# Fitting a helical minibinder to a DUF4440 domain-containing protein

A surface made of strands and loops poses a mixed chemical problem. Its nonpolar side chains favor being covered, while its exposed backbone and polar groups give up water readily only if offered another hydrogen-bonding partner. Here a 64-residue helical minibinder faced such a site on a DUF4440 domain-containing protein. All structures and outcomes below were computed predictions, untested by experiment.

Target sequence: MPFLSMRCPWRHGLVIVLLFFCAACTRTPPEEAIRAEVAAIQSALAEHDNGGVRARLAADFQGGSSEAPTRLDPAGVRRLLAGYFLRYPHIGVVVTGLTVTPLAHDPTQAWSEASVLLTGAEGLIPETGRIYHVRGLWRQTEGDWRLVRLTWE

Starting binder sequence: NSFIEFLKNPENRRRFKEFAIEVAEEYFRRLERLEGGSGERREILATLRSAIKILKIVQEVENQ

Predicted complex (target, then binder):
Amino acid sequence: MPFLSMRCPWRHGLVIVLLFFCAACTRTPPEEAIRAEVAAIQSALAEHDNGGVRARLAADFQGGSSEAPTRLDPAGVRRLLAGYFLRYPHIGVVVTGLTVTPLAHDPTQAWSEASVLLTGAEGLIPETGRIYHVRGLWRQTEGDWRLVRLTWE
Amino acid sequence: NSFIEFLKNPENRRRFKEFAIEVAEEYFRRLERLEGGSGERREILATLRSAIKILKIVQEVENQ
Repeated sequence: MPFLSMRCPWRHGLVIVLLFFCAACTRTPPEEAIRAEVAAIQSALAEHDNGGVRARLAADFQGGSSEAPTRLDPAGVRRLLAGYFLRYPHIGVVVTGLTVTPLAHDPTQAWSEASVLLTGAEGLIPETGRIYHVRGLWRQTEGDWRLVRLTWE
Repeated sequence: NSFIEFLKNPENRRRFKEFAIEVAEEYFRRLERLEGGSGERREILATLRSAIKILKIVQEVENQ
């Protein structure tokens, strides 16, 4: 009964190698990946999905205005969004001019910059109806890009 | 309303007009190259509608 020997270990090694090649071929460039994460944040805000926004933040996330760039941690974001969702039934985020610049010596990190407008329901612009210049630092961990720093002015 | 009062300043009108034009140009290019998902298409169209709304408000303020 020889077909037990037909379970040659090298066949499993070959399959594993082929899967690695397929995975490598599907890698997403940092700009495309980060643009998808920005779109996910925009959608989460529109849906009042506090957890969906925070899922895109690194555990060590810090953010704030240029005068106080480390004021917000993930718990601060949770509280900020909870207040906004109670106050504003509809929130929109308009993003334009998004650029992504990977760090030259660390391809697992990238800067993003964009112009951002927050919009309200019924065409009304909230008191923060300013056009913000937003800068973000992103870090890739195990294939997932997460926001580490967010500053605006 | 407070956004209309904000736009009575000519510099604020200029900035928001330029912003809305940039958004429209960028998102039309994205729409033209879109190959997938109705969700992404819906988001692009919603953004274009917002840009058009901003331009209409700017025009209305300019005509006062």

The site included the target's strand residues V94 to T96, S115 to L117 and T119, and a loop containing I125, G129 and I131. Each candidate was made from the best design so far and compared with it. All mutations were in the binder.

## 1. Positions 15 and 22

The first candidate combined R to E at position 15 with E to R at position 22, both in helix 2. R15 had only grazed the target's I131, and E22 the target's T96. Scoring the pair suggested better binding.

E15 now rested against the target's I131, while R22 lightly touched the target's T96 and S115. Closer packing or the rearranged charges may have helped, but neither mutation could be credited alone. Both were carried forward.

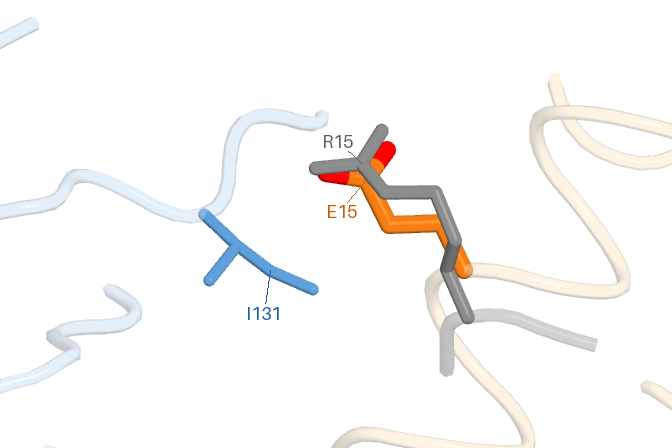
R to E at position 15, with the old side chain in gray, the new one in orange and the target's I131 in blue. The close-ups each come from a single predicted structure, whose polar contacts are dashed; the text counts only contacts that most of the models share.

## 2. Position 27

The next mutation was Y to F at position 27 in helix 2, where tyrosine had hydrogen-bonded to the backbone of the target's V95. By the prediction, it probably impaired binding severely.

No reliable binding pose emerged. Phenylalanine lacks only the hydroxyl, which suggested that a bare ring was a poor partner for this polar stretch of backbone. Y27 stayed.

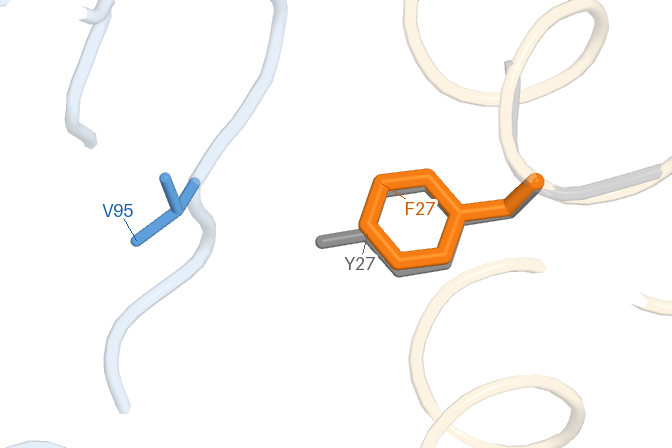
Y to F at position 27, laid onto the earlier design's pose beside the target's V95.

## 3. Position 19

This candidate carried F to D at position 19 in helix 2. The ring had covered the target's V94, T96, S115, L117 and I131. The variant was predicted to leave the binder far less able to bind.

The binder could not be placed with confidence. Aspartate is short, charged and costly to strip of water, so it probably could not replace a ring on this largely nonpolar patch. F19 was retained.

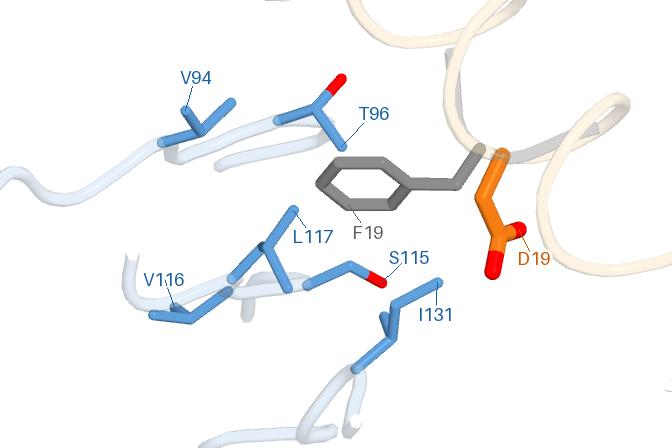
F to D at position 19, laid onto the earlier design's pose with the target's V94, T96, S115, V116, L117 and I131.

## 4. Positions 3 and 19

Here F to Y at position 3 accompanied F to V at position 19. F3, in helix 1, had lain against the target's L124 and P126, and F19 across the strands and the target's I131. In the model, this looked like a much worse binder than the best design so far, and it was dropped.

There was no dependable pose to inspect. Valine may have been too small to span the patch under F19, though the two mutations' effects could not be separated.

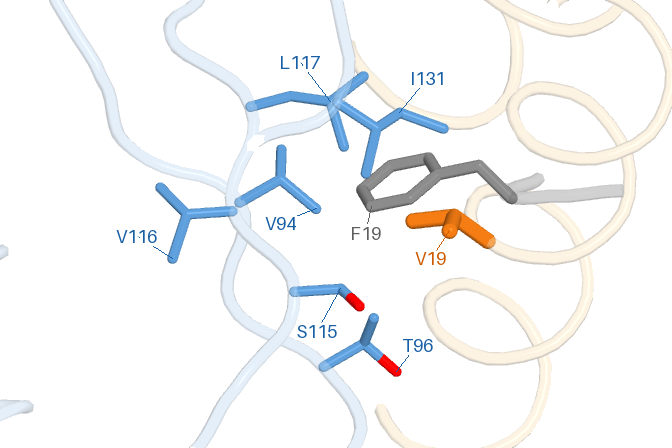
F to V at position 19, with the target's V94, T96, S115, V116, L117 and I131.

## 5. Positions 22 and 47

R to N at position 22 was paired with T to E at position 47 in helix 3. R22 had brushed the target's T96 and S115, and T47 the target's V94. My reading of the prediction was a large loss in affinity.

N22 grazed the target's T96, E47 grazed its Q42, V93 and V94, and the binder's F19 gained contact with the target's V116. Losing arginine or putting a carboxylate near valines could each have been costly. Neither mutation was kept.

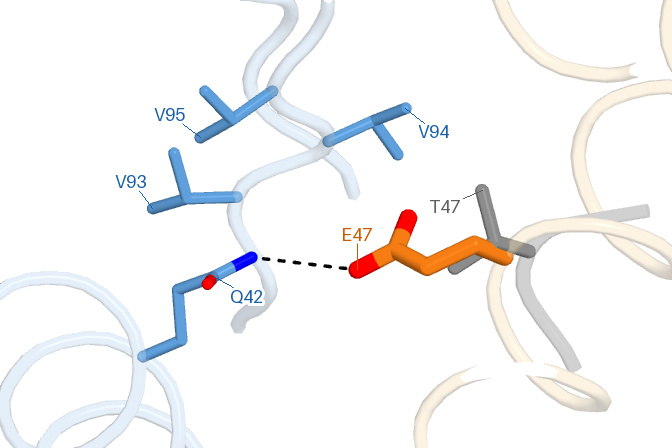
T to E at position 47, with the target's Q42, V93, V94 and V95.

## 6. Position 50

The mutation was S to I at position 50 in helix 3, where serine had scarcely reached the target's V94 and G123. Scoring it suggested better binding.

Isoleucine settled against the target's V94, T119 and G123. Its larger, nonpolar side chain probably filled space that serine had left open. I50 joined E15 and R22 in the best design so far.

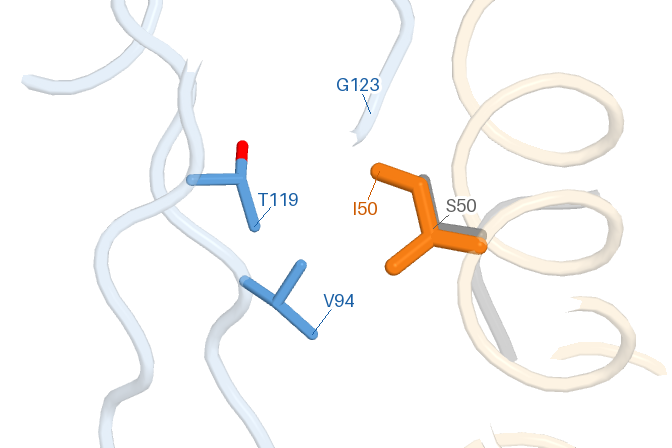
S to I at position 50, with the target's V94, T119 and G123.

## 7. Position 16

This candidate had F to I at position 16 in helix 2. The ring had pressed against the target's L117, G129, R130 and I131. The mutation was predicted to impair binding greatly.

I16 kept only the contact with the target's I131, and the binder's E26 stopped packing against the target's T96. Hydrophobicity alone was apparently insufficient without the reach and flat face of the ring. F16 remained.

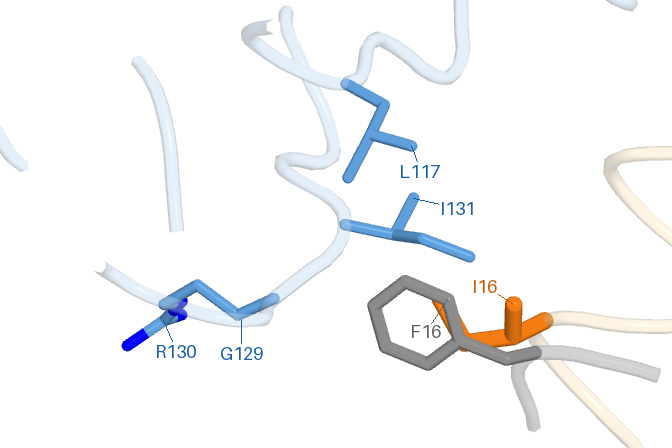
F to I at position 16, with the target's L117, G129, R130 and I131.

## 8. Position 15

Next came E to Y at position 15, where glutamate had rested on the target's I131. The variant was expected to leave the binder less able to bind.

Tyrosine met the same residue, but contacts changed elsewhere. The binder's F3, I50 and K53 gained packing against the target's P126, L124 and I125, respectively. Meanwhile F19 lost the target's S115, I50 lost the target's G123, and K53 lost its hydrogen bond to the target's E122 backbone. The bulkier ring may have nudged the interface into a poorer fit. E15 stayed.

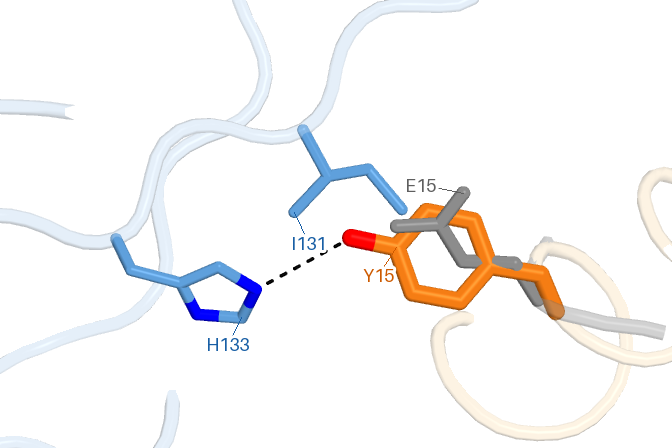
E to Y at position 15, with the target's I131 and H133.

## 9. Position 22

R to T at position 22 replaced an arginine that had only skimmed the target's T96 and S115. The modelled variant looked like a far worse binder than the best design so far.

Threonine still skimmed the target's T96, so the contacts did not explain a loss this large. Arginine's charge or its greater preference for helices may have mattered. R22 was kept.

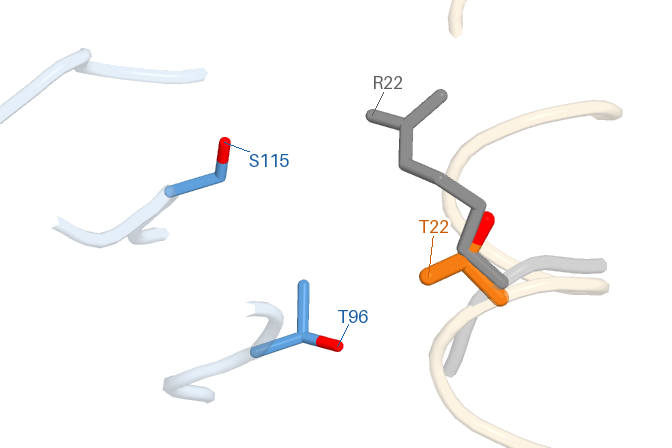
R to T at position 22, with the target's T96 and S115.

## 10. Position 3

F to Y at position 3 now appeared alone, in a design where F3 lay against the target's I125. I read the predicted affinity as probably no different.

Tyrosine contacted the target's L124, I125 and P126 and hydrogen-bonded to the backbone of L124, while the binder's I50 lost the target's G123. The gains may have merely offset that loss and the cost of taking the hydroxyl out of water. This pointed to the valine as the likelier problem in candidate 4. F3 stayed.

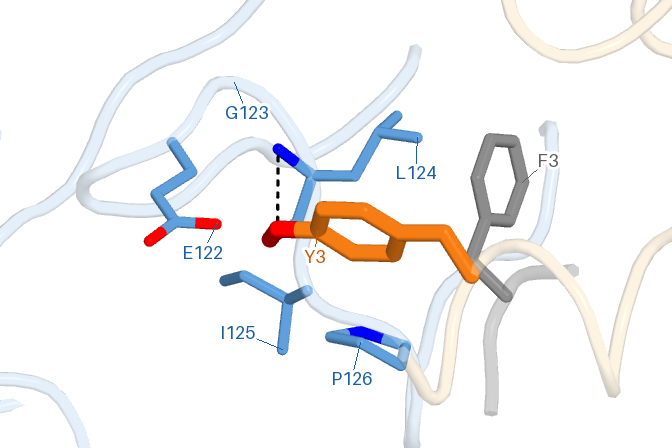
F to Y at position 3, with the target's E122, G123, L124, I125 and P126.

## 11. Positions 22 and 27

This candidate joined R to L at position 22 with Y to W at position 27. R22 had grazed the target's T96 and S115, and Y27 had hydrogen-bonded to the target's V95 backbone. Scoring the pair suggested much poorer binding.

L22 grazed the target's T96 and W27 preserved the backbone hydrogen bond, but the pose shifted. The larger ring, the missing arginine or both could have been responsible. Neither mutation was carried forward.

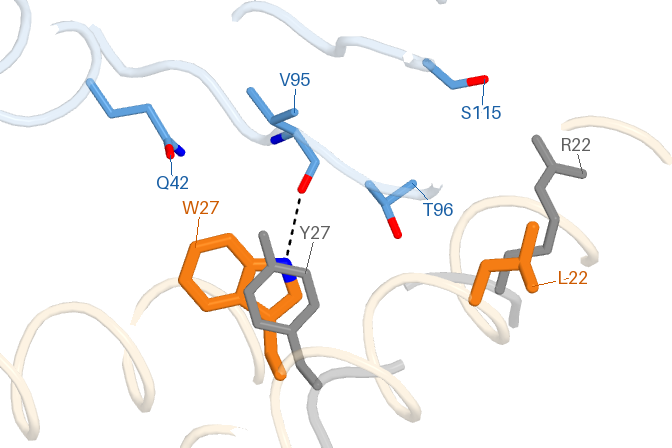
Y to W at position 27 and R to L at position 22, with the target's Q42, V95, T96 and S115.

## 12. Positions 15 and 27

E to I at position 15 came with Y to Q at position 27. The old residues had met the target's I131 and V95 backbone, respectively. Judging by the model, the pair probably impaired binding.

I15 hardly reached the target's I131, and Q27 made no consistent contact, so either could have contributed. The loss was milder than with F27, perhaps because a flexible polar side chain sits more easily near backbone than a bare ring does. Both mutations were dropped.

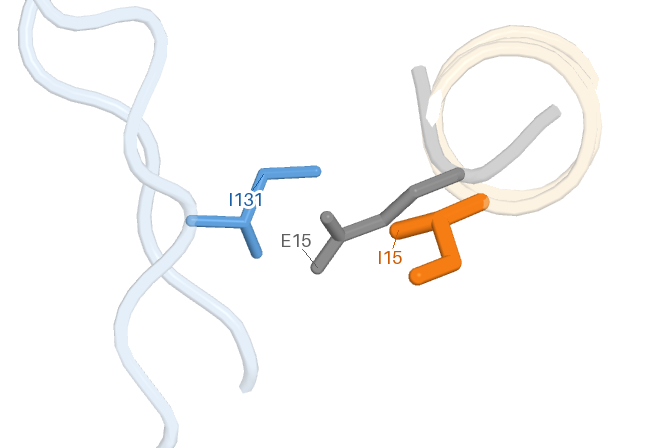
E to I at position 15, with the target's I131.

## 13. Position 19

The mutation was F to A at position 19, whose ring had spanned the target's V94, T96, S115, L117 and I131. The variant was predicted to leave the binder much less able to bind.

No trustworthy pose was found. Alanine adds no charge and suits helices, so lost nonpolar coverage was the likeliest cause, consistent with the aspartate and valine candidates. F19 remained.

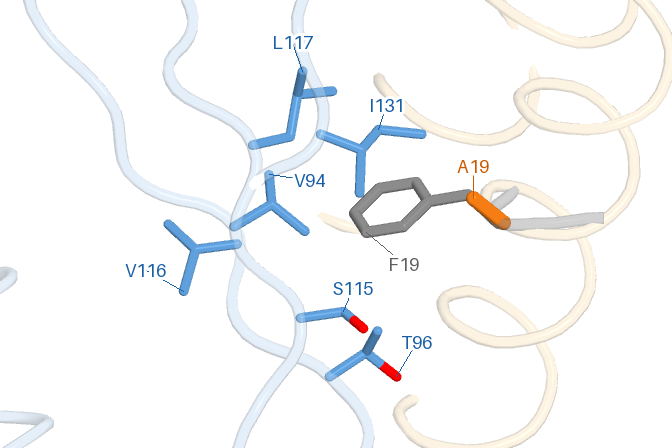
F to A at position 19, laid onto the earlier design's pose with the target's V94, T96, S115, V116, L117 and I131.

## 14. Position 6

This candidate carried F to I at position 6 in helix 1, where the ring had leaned on the target's G129. In the model, it looked like a better binder than the best design so far.

Isoleucine only brushed the target's E127, T128 and G129, so added packing there did not explain the gain. A smaller side chain may have let helix 1 sit more comfortably beside the loop. I6 was carried forward.

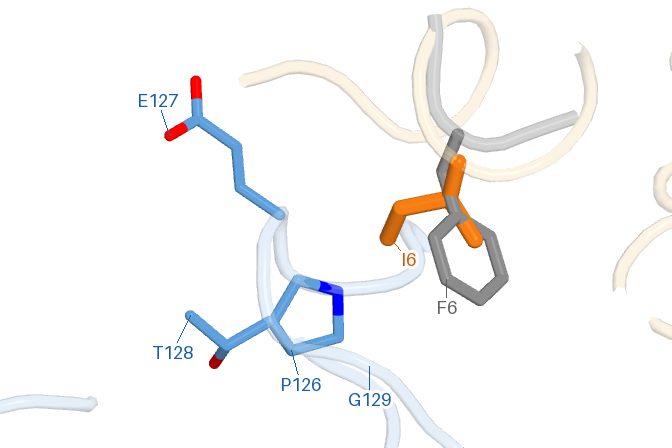
F to I at position 6, with the target's P126, E127, T128 and G129.

## 15. Position 47

T to V at position 47 changed a residue in slight contact with the target's V94. My reading of the computed result was a large loss in affinity.

The binder had no reliable placement. Valine resembles threonine in shape but has a methyl in place of the hydroxyl, so that small polar group may have mattered, although the contacts did not show how. T47 stayed.

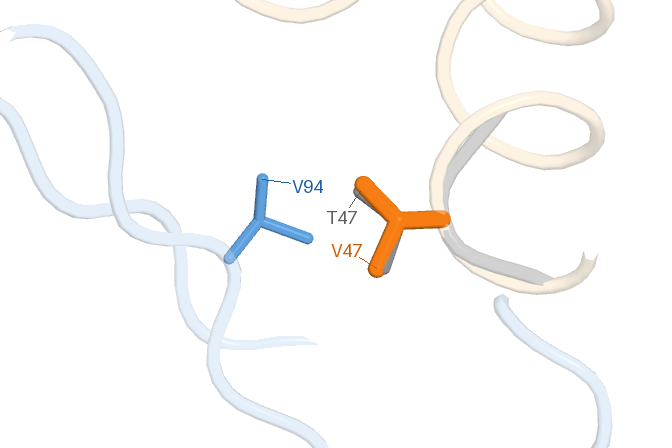
T to V at position 47, laid onto the earlier design's pose beside the target's V94.

## 16. Position 47

T to W at position 47 replaced the same threonine at the edge of the target's V94. Scoring it suggested far poorer binding.

Again the pose was uncertain. Tryptophan may have crowded the strand, but bulk could not explain the valine result. Together they suggested a preference for a side chain both small and polar. T47 was retained.

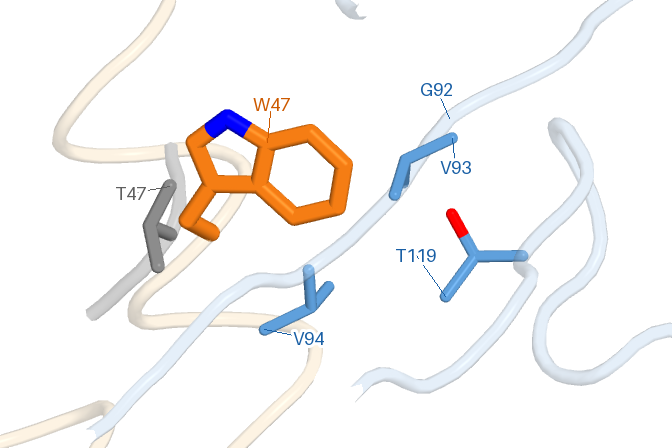
T to W at position 47, with the target's G92, V93, V94 and T119.

## The resulting design

Candidate 14 was the best overall. It carried F to I at position 6, R to E at position 15, E to R at position 22 and S to I at position 50. It was predicted to bind far better than the start, with a confidently modelled interface.

Final binder sequence: NSFIEILKNPENRREFKEFAIRVAEEYFRRLERLEGGSGERREILATLRIAIKILKIVQEVENQ

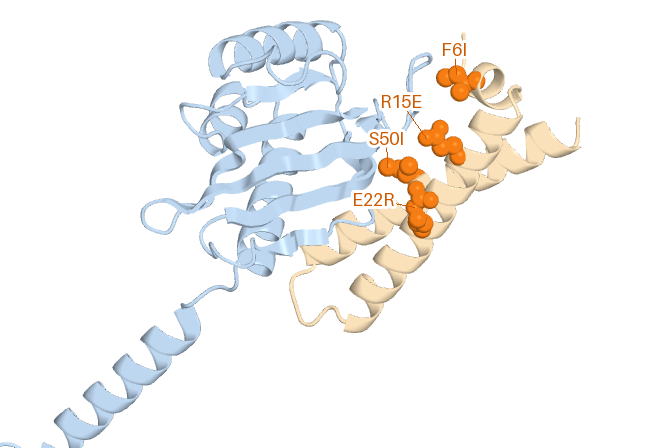
The whole final complex, with the target in pale blue, the binder in pale orange and side chains that differ from the start as orange spheres.

## What this target wanted from a binder

The predictions favored a nonpolar center built on helix 2, with phenylalanine at positions 16 and 19 covering the target's L117 and I131. The binder's F19, V23 and I50 gathered around the target's V94, with isoleucine preferred to serine at position 50. Around this center, the binder's Y27 hydrogen-bonded to the target's V95 backbone, E26 to the target's T96 and G97 backbone, and K53 to the target's E122 backbone.

Along the target's loop, the predictions accepted phenylalanine or tyrosine at position 3, preferred isoleucine to phenylalanine at 6, and preferred glutamate to tyrosine at 15. They argued against removing the ring at 16 or 19, or the hydroxyl at 27. They also favored keeping arginine at 22 and threonine at 47, where light contact with the target did not mean that a residue could be freely replaced.